Scientist: A charged aspartate stands amid the greasy side chains of one helix in our target, the SprT-like domain-containing protein from Candidatus Woykebacteria.

The target sequence is: MVQINKVYVRFGRTSRTRFGSIRLRSEDNSTLIMVTRMFQNPAFPEEVVDHTLAHELVHYIHGFSSPYPRLHKFPHRGGIIDKEMKDRGMGNLVSYYRKWVNLYAKTL

The starting minibinder, 71 residues long, is: QEEEEDEEEEIDANDPEAQYELYQERRRRGKGAILIKALFLFTLVQFGVIPESSLSPEAQEFIRKQREKYQ

Predicted complex (target, then binder):
Amino acid sequence: MVQINKVYVRFGRTSRTRFGSIRLRSEDNSTLIMVTRMFQNPAFPEEVVDHTLAHELVHYIHGFSSPYPRLHKFPHRGGIIDKEMKDRGMGNLVSYYRKWVNLYAKTL
Amino acid sequence: QEEEEDEEEEIDANDPEAQYELYQERRRRGKGAILIKALFLFTLVQFGVIPESSLSPEAQEFIRKQREKYQ
């Protein structure tokens, strides 16, 4: 992708269920990606952090919270995020995350 | 009561080699709490933000290994 504005990432609040978010900031027209502070614990696999960041970057290139044109009215329908990640060579990451999150959900 | 880690700083996506160097140093020192800063490099390369050819040979090998893992 081409980065059209400044993009920043940081840890946000601890959340056991919402791992990432993306927001366009009106004050400087930058994009902020936040990741749950829970992932500072190294017991969580790197794959889960990678998946979270990639997921938010898919939103970025699809025009959510970014200066890109909005491509999809419903950004989580039809597997469009998984398809984008697979097209970018991250198919095993998608599969890994799906398996991990099903097991993780049982611990909640 | 001043046991803060550095307060969360926002990481500029435009400096990925500095992020990779920080990841390597902190991984060596066992400071996993800052791991997120380094993992951004792979994602930036895979999304085409950073050309892989602009990275050091060590960083390129890291990207190659991660790509094989996730493919």
């Amino acid at each position: 992708m081409v980065q059209i504005n400044k993009v920043y990432v940081r840890f946000g609040r601890t959340s056991r269920t919402r791992f990432g978010s993306i927001r366009l900031r009106s004050e400087d027209n930058s994009t902020l990606i936040m990741v749950t502070r829970m992932f500072q614990n190294p017991a969580f696999p790197e794959e889960v952090v990678d998946h979270t960041l990639a997921h938010e970057l898919v939103h970025y290139i699809h025009g959510f919270s970014s200066p890109y044109p909005r491509l999809h009215k419903f950004p989580h329908r039809g597997g469009i995020i998984d398809k984008e990640m697979k097209d970018r060579g991250m198919g095993n990451l998608v599969s890994y995350y799906r398996k991990w999150v099903n097991l993780y959900a049982k611990t909640l | 009561q001043e046991e803060e880690e550095d307060e969360e700083e926002e990481i500029d996506a435009n400096d990925p080699e500095a992020q990779y160097e920080l990841y390597q140093e902190r991984r060596r020192r066992g400071k996993g709490a800052i791991l997120i800063k380094a993992l951004f490099l792979f994602t930036l390369v895979q999304f085409g933000v950073i050309p892989e050819s602009s990275l050091s040979p060590e960083a390129q090998e890291f990207i190659r290994k991660q790509r094989e893992k996730y493919q």

Colleague: The structures and binding outcomes here are all computed, with no measurements behind them. In the starting model, the binder's first helix lies against target Val49, Leu53 and Leu57, while binder Tyr70 hydrogen-bonds to that aspartate, Asp50.

Scientist: I'll start mutating the binder. Is methionine in place of Ile11, with proline in place of Arg67, neutral for binding?

Colleague: No, it's predicted to be detrimental. Loop residue Ile11 has a backbone hydrogen bond to target Val9, and Arg67 only grazes target Gly89. The variant can't be placed reliably. Proline may disrupt the second helix, but neither mutation is tested alone.

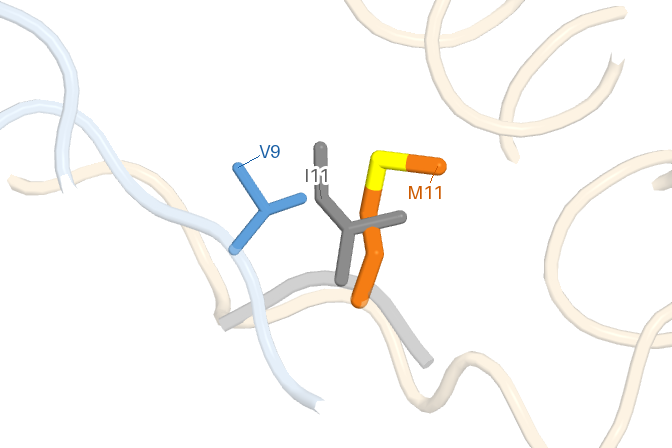
Methionine in place of Ile11 near target Val9, with the old side chain gray, the new one orange and target residues blue. The close-ups each come from a single predicted structure, whose polar contacts are dashed; the text follows the consensus of the predictions, so the two can differ.

Scientist: Weaker or stronger: the binder with asparagine in place of Glu8?

Colleague: Neither, as modelled. Both loop side chains rest against target Arg10 and Phe11. Asparagine adds a hydrogen bond to the latter's backbone without evident benefit, so the start remains the working design.

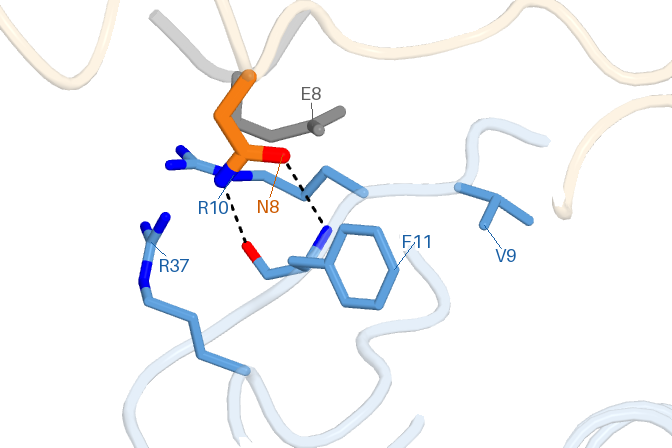
Asparagine in place of Glu8, with target Val9, Arg10, Phe11 and Arg37.

Scientist: Does tyrosine in place of Phe47 weaken or strengthen binding?

Colleague: It weakens predicted binding. Phe47, on the first helix, nestles among target Ala54, Leu57, Val58, Ile61 and Met90. Tyrosine yields no dependable pose, perhaps because this oily pocket accommodates a hydroxyl poorly.

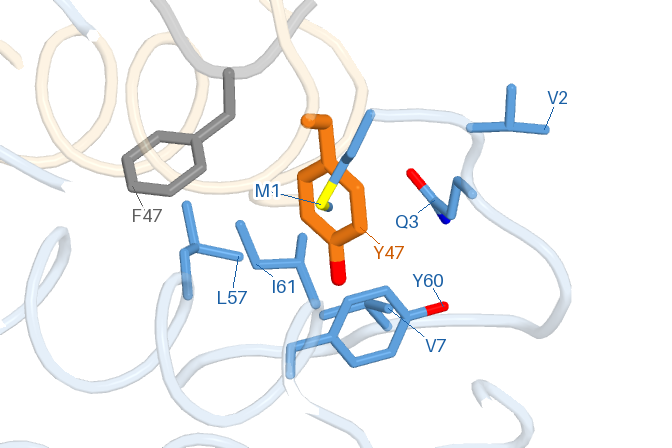
Tyrosine in place of Phe47, overlaid on the earlier pose near target Met1, Leu57, Tyr60 and Ile61.

Scientist: What do you predict for asparagine in place of Glu7, with methionine in place of Ile36?

Colleague: Probably stronger engagement, and both enter the working design. Loop position 7 has no stable contact either way. On the first helix, methionine keeps target Val49 but trades target Val9, Phe11, Val35 and Leu53 for Phe39 and Gln40, while binder Phe40 picks up target Phe11 and Val35. A flexible, unbranched chain may let the helix settle better, though its effect isn't isolated.

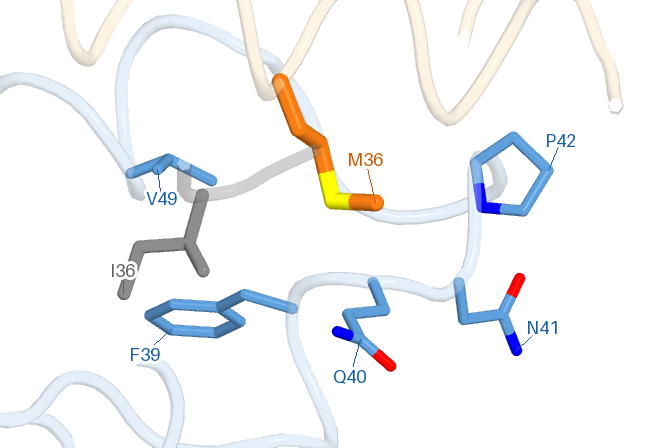
Methionine in place of Ile36 near target Phe39, Gln40 and Val49, with the old binder overlaid on the new pose.

Scientist: Is proline in place of Glu10, with glutamine in place of Gly32, a neutral change?

Colleague: No, it's computed to be beneficial, and both stay. Proline gives up the loop's salt bridge to target Arg25. Where glycine merely brushes target Pro42, glutamine reaches from the first helix to target Phe11, Gln40 and Pro42, and the pose shifts. Added helix packing may outweigh the lost loop contacts.

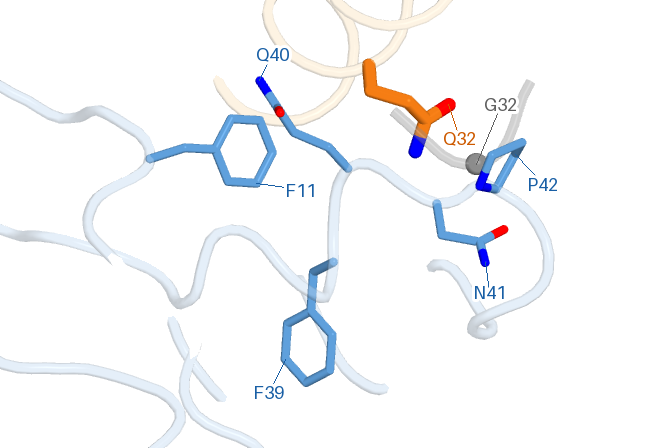
Glutamine in place of Gly32 near target Phe11, Gln40 and Pro42, with the old binder overlaid on the new pose.

Scientist: Weaker or stronger with arginine in place of Leu39?

Colleague: Stronger, by prediction, so it's kept. Leucine on the first helix lies against target Val49 and Asp50, whereas arginine forms salt bridges with target Glu46 and Asp50. A positive charge seems to suit this acidic patch.

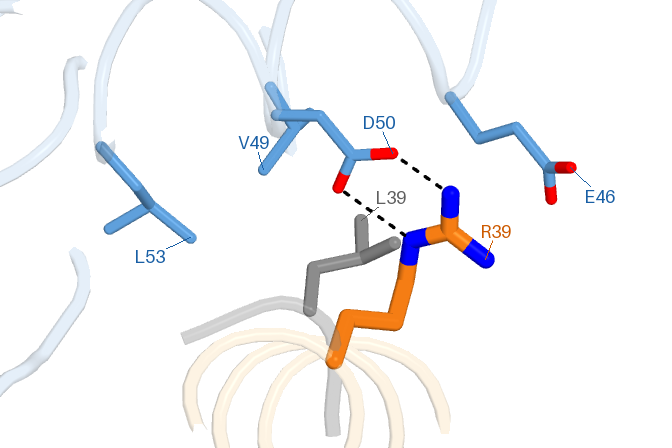
Arginine in place of Leu39, with target Glu46, Val49, Asp50 and Leu53.

Scientist: Does tyrosine in place of Gln71 weaken or strengthen binding?

Colleague: It greatly weakens modelled binding. The terminal glutamine's backbone hydrogen bond to target Asn92 disappears, and tyrosine hardly reaches target Gly89. Several first-helix contacts go too, suggesting that the bulky ring disturbs more than the tail.

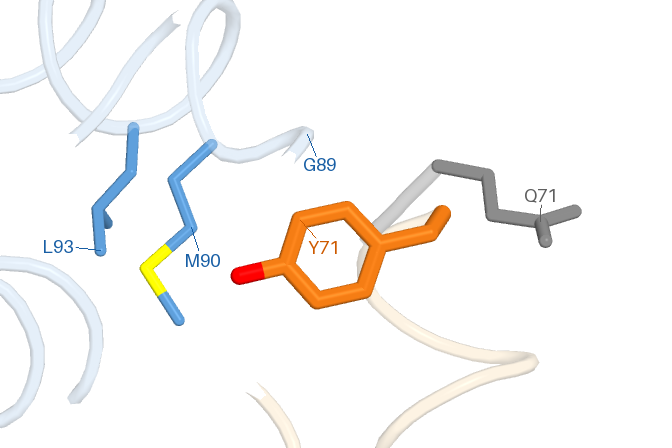
Tyrosine in place of Gln71 near target Gly89, Met90 and Leu93, with the old binder overlaid on the new pose.

Scientist: Predict the consequence of valine in place of Ile11.

Colleague: Probably no change in engagement. By now this loop position has no lasting target contact with either side chain, and isoleucine stays.

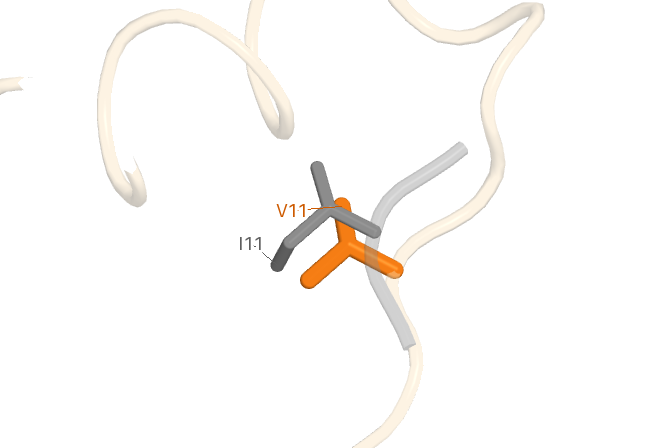
Valine in place of Ile11, with no target residue close enough to draw.

Scientist: Is tyrosine in place of Ile50, with isoleucine in place of Gln71, neutral?

Colleague: No, it's predicted to be highly detrimental. Loop position 50 loses a faint touch on target Gln3, and position 71 again loses its bond to target Asn92. That echo makes the terminal mutation the likelier cause, although this step can't separate them.

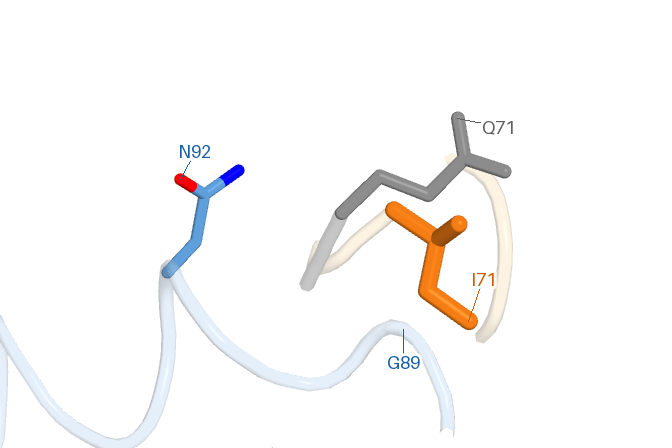
Isoleucine in place of Gln71, with target Gly89 and Asn92.

Scientist: Weaker or stronger: aspartate in place of Glu5, plus phenylalanine in place of Lys37?

Colleague: Weaker in the prediction, so both are dropped. Aspartate gains a loop salt bridge to target Arg37, and helix position 37 still only skims target Val9. Binder Arg29, Gln32 and Ala33 each lose a contact, which may outweigh the bridge.

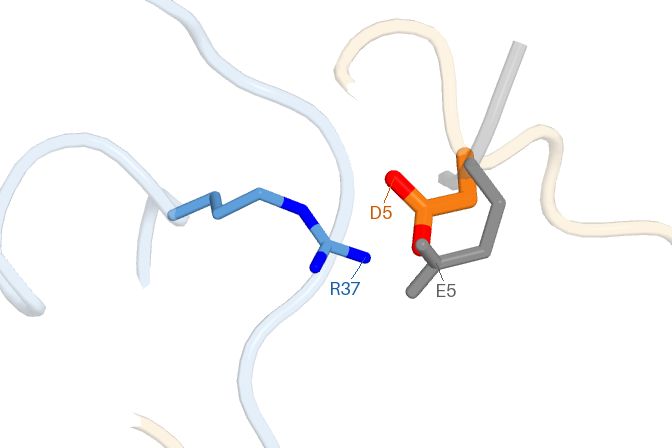
Aspartate in place of Glu5, with target Arg37.

Scientist: Does glutamine in place of Glu2, with alanine in place of Glu5, weaken or strengthen binding?

Colleague: Neither; it's expected to hold steady, and the working design stands. These loop glutamates only graze target Arg13 and Arg37, so there seems little to lose when their replacements make no stable contact.

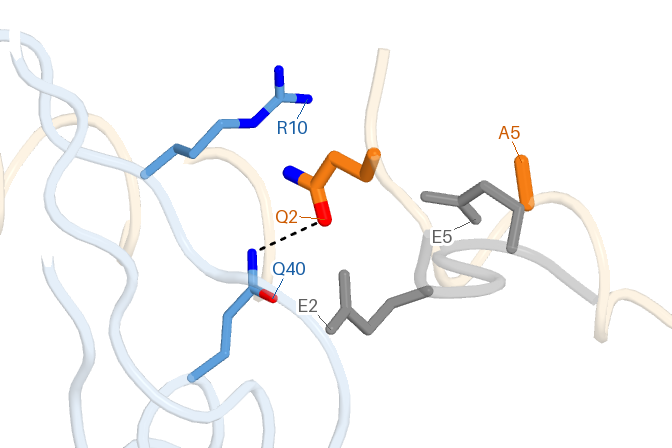
Glutamine in place of Glu2 and alanine in place of Glu5 near target Arg10 and Gln40, with the old binder overlaid on the new pose.

Scientist: What do you predict for histidine in place of Glu2, aspartate in place of Glu4 and tyrosine in place of Phe42?

Colleague: Probably stronger engagement, and all three carry forward. The loop positions lose marginal contacts with target Arg13 and Arg37. On the first helix, either ring rests on target Met90, which binder Thr43 now also touches. These small differences don't clearly explain the gain.

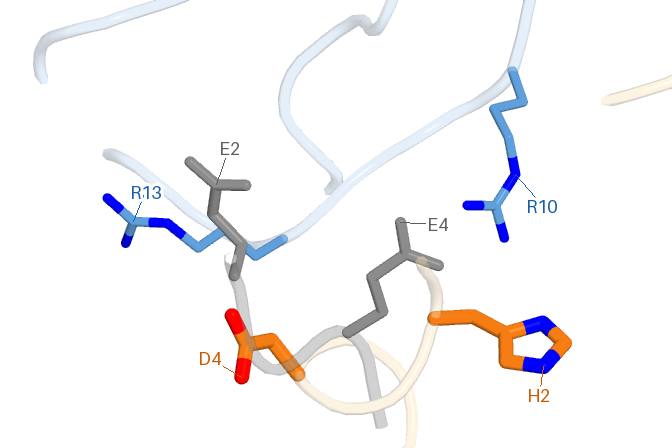
Histidine in place of Glu2 and aspartate in place of Glu4 near target Arg10 and Arg13, with the old binder overlaid on the new pose.

Scientist: Is it neutral to put valine in place of Glu9, aspartate in place of Asn14 and leucine in place of Thr43?

Colleague: Yes, neutral as computed, and none is kept. Neither loop position engages the target, before or after. Helix position 43 exchanges target Ala54, Leu57 and Met90 for Asp50 and Leu53, apparently an even trade.

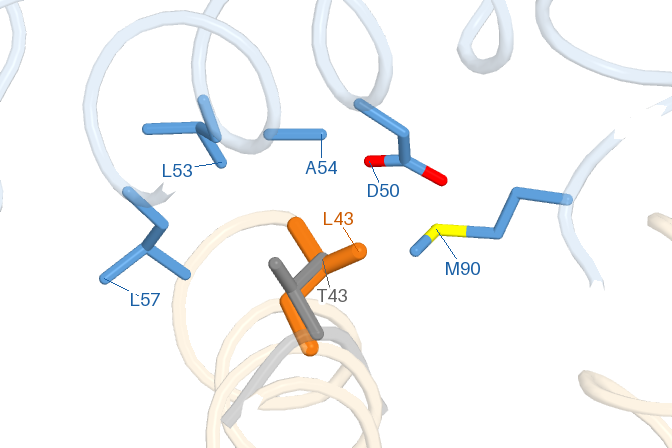
Leucine in place of Thr43, with target Asp50, Leu53, Ala54, Leu57 and Met90.

Scientist: Weaker or stronger: alanine in place of Ile34, leucine in place of Thr43 and lysine in place of Gln66?

Colleague: Neither, by prediction, so the working design is unchanged. Position 34 has no firm contact either way, and leucine meets target Leu53 and Ala54. On the second helix, lysine swaps a hydrogen bond to target Asp50 for a salt bridge to target Glu46.

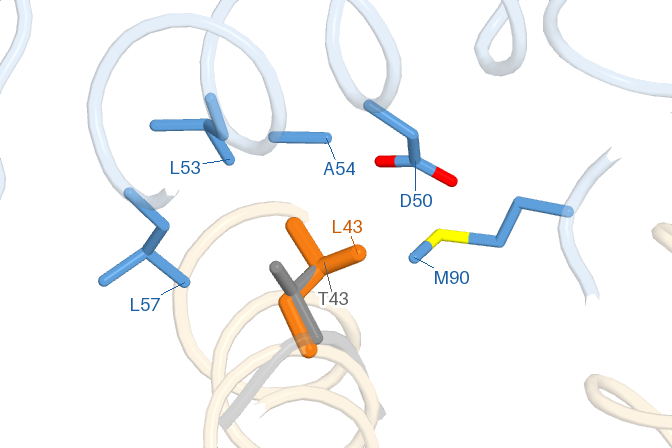
Leucine in place of Thr43, near target Asp50, Leu53, Ala54, Leu57 and Met90.

Scientist: Does tryptophan in place of Arg29, with leucine in place of Gln46, weaken or strengthen binding?

Colleague: It sharply weakens predicted binding. Tryptophan removes a like-charge pairing with target Arg37 and touches target Phe11, but the backbone hydrogen bond to target Gln40 goes. Leucine keeps target Met90 but can't make glutamine's bond to the backbone of target Arg88. The pose shifts, perhaps because the first helix loses two polar anchors.

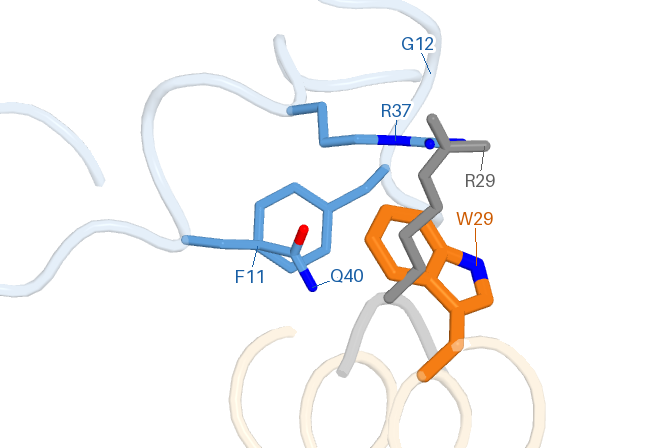
Tryptophan in place of Arg29 near target Phe11, Arg37 and Gln40, with the old binder overlaid on the new pose.

Scientist: Predict the consequence of just aspartate in place of Asn14 and leucine in place of Thr43.

Colleague: Probably no change in engagement, and neither is adopted. Position 14 stays out of the interface. Leucine retains target Ala54 and trades target Leu57 and Met90 for Asp50 and Leu53, so it appears tolerated.

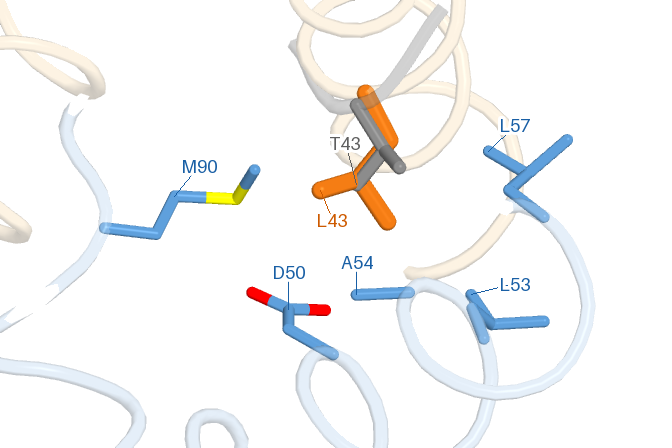
Leucine in place of Thr43, beside target Asp50, Leu53, Ala54, Leu57 and Met90.

Scientist: Is lysine in place of Gln66 neutral on its own?

Colleague: No, it's modelled as detrimental. Glutamine's hydrogen bond gives way to salt bridges with target Glu46 and Asp50, but binder Arg39 loses its own bridge to that aspartate. The positive charges may compete. Since lysine is tolerated alongside the mutations at 34 and 43, the cost seems to depend on context.

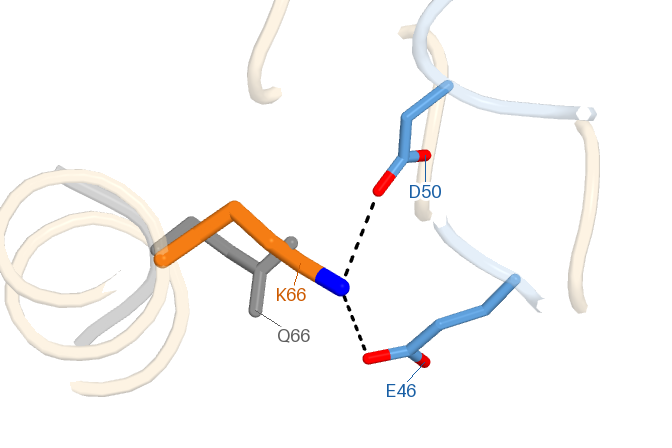
Lysine in place of Gln66, with target Glu46 and Asp50.

Scientist: Which design comes out best overall?

Colleague: The working design with His2, Asp4, Asn7, Pro10, Gln32, Met36, Arg39 and Tyr42. It's predicted to bind far better than the start, with a confidently modelled interface.

Its sequence is: QHEDEDNEEPIDANDPEAQYELYQERRRRGKQAILMKARFLYTLVQFGVIPESSLSPEAQEFIRKQREKYQ

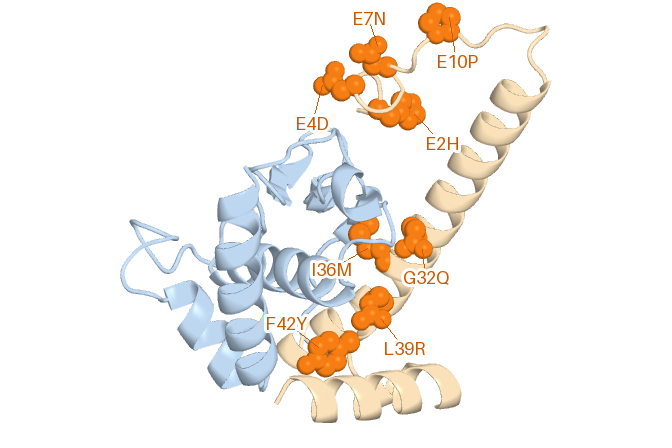
The whole final complex, with the target pale blue, the binder pale orange and side chains that differ from the start as orange spheres.

Scientist: So what does this target want from a binder?

Colleague: The predictions favor a helix with a hydrophobic face: binder Met36 and Phe40 against the target's strands and Leu53, Phe47 in the oily pocket, and a ring at 42 on target Met90. Binder position 43 accepts threonine or leucine. Arginine at 39, pairing with target Glu46 and Asp50, is the one gain shown by a single mutation. Around that core, the favored binder has polar residues: Arg29 and Gln32 by target Gln40, Gln46 by target Arg88, and Gln66 and Tyr70 bonding to target Asp50.

They disfavor a hydroxyl on binder Phe47, bulky hydrophobic replacements for Gln71, lysine alone at 66, and making positions 29 and 46 hydrophobic together.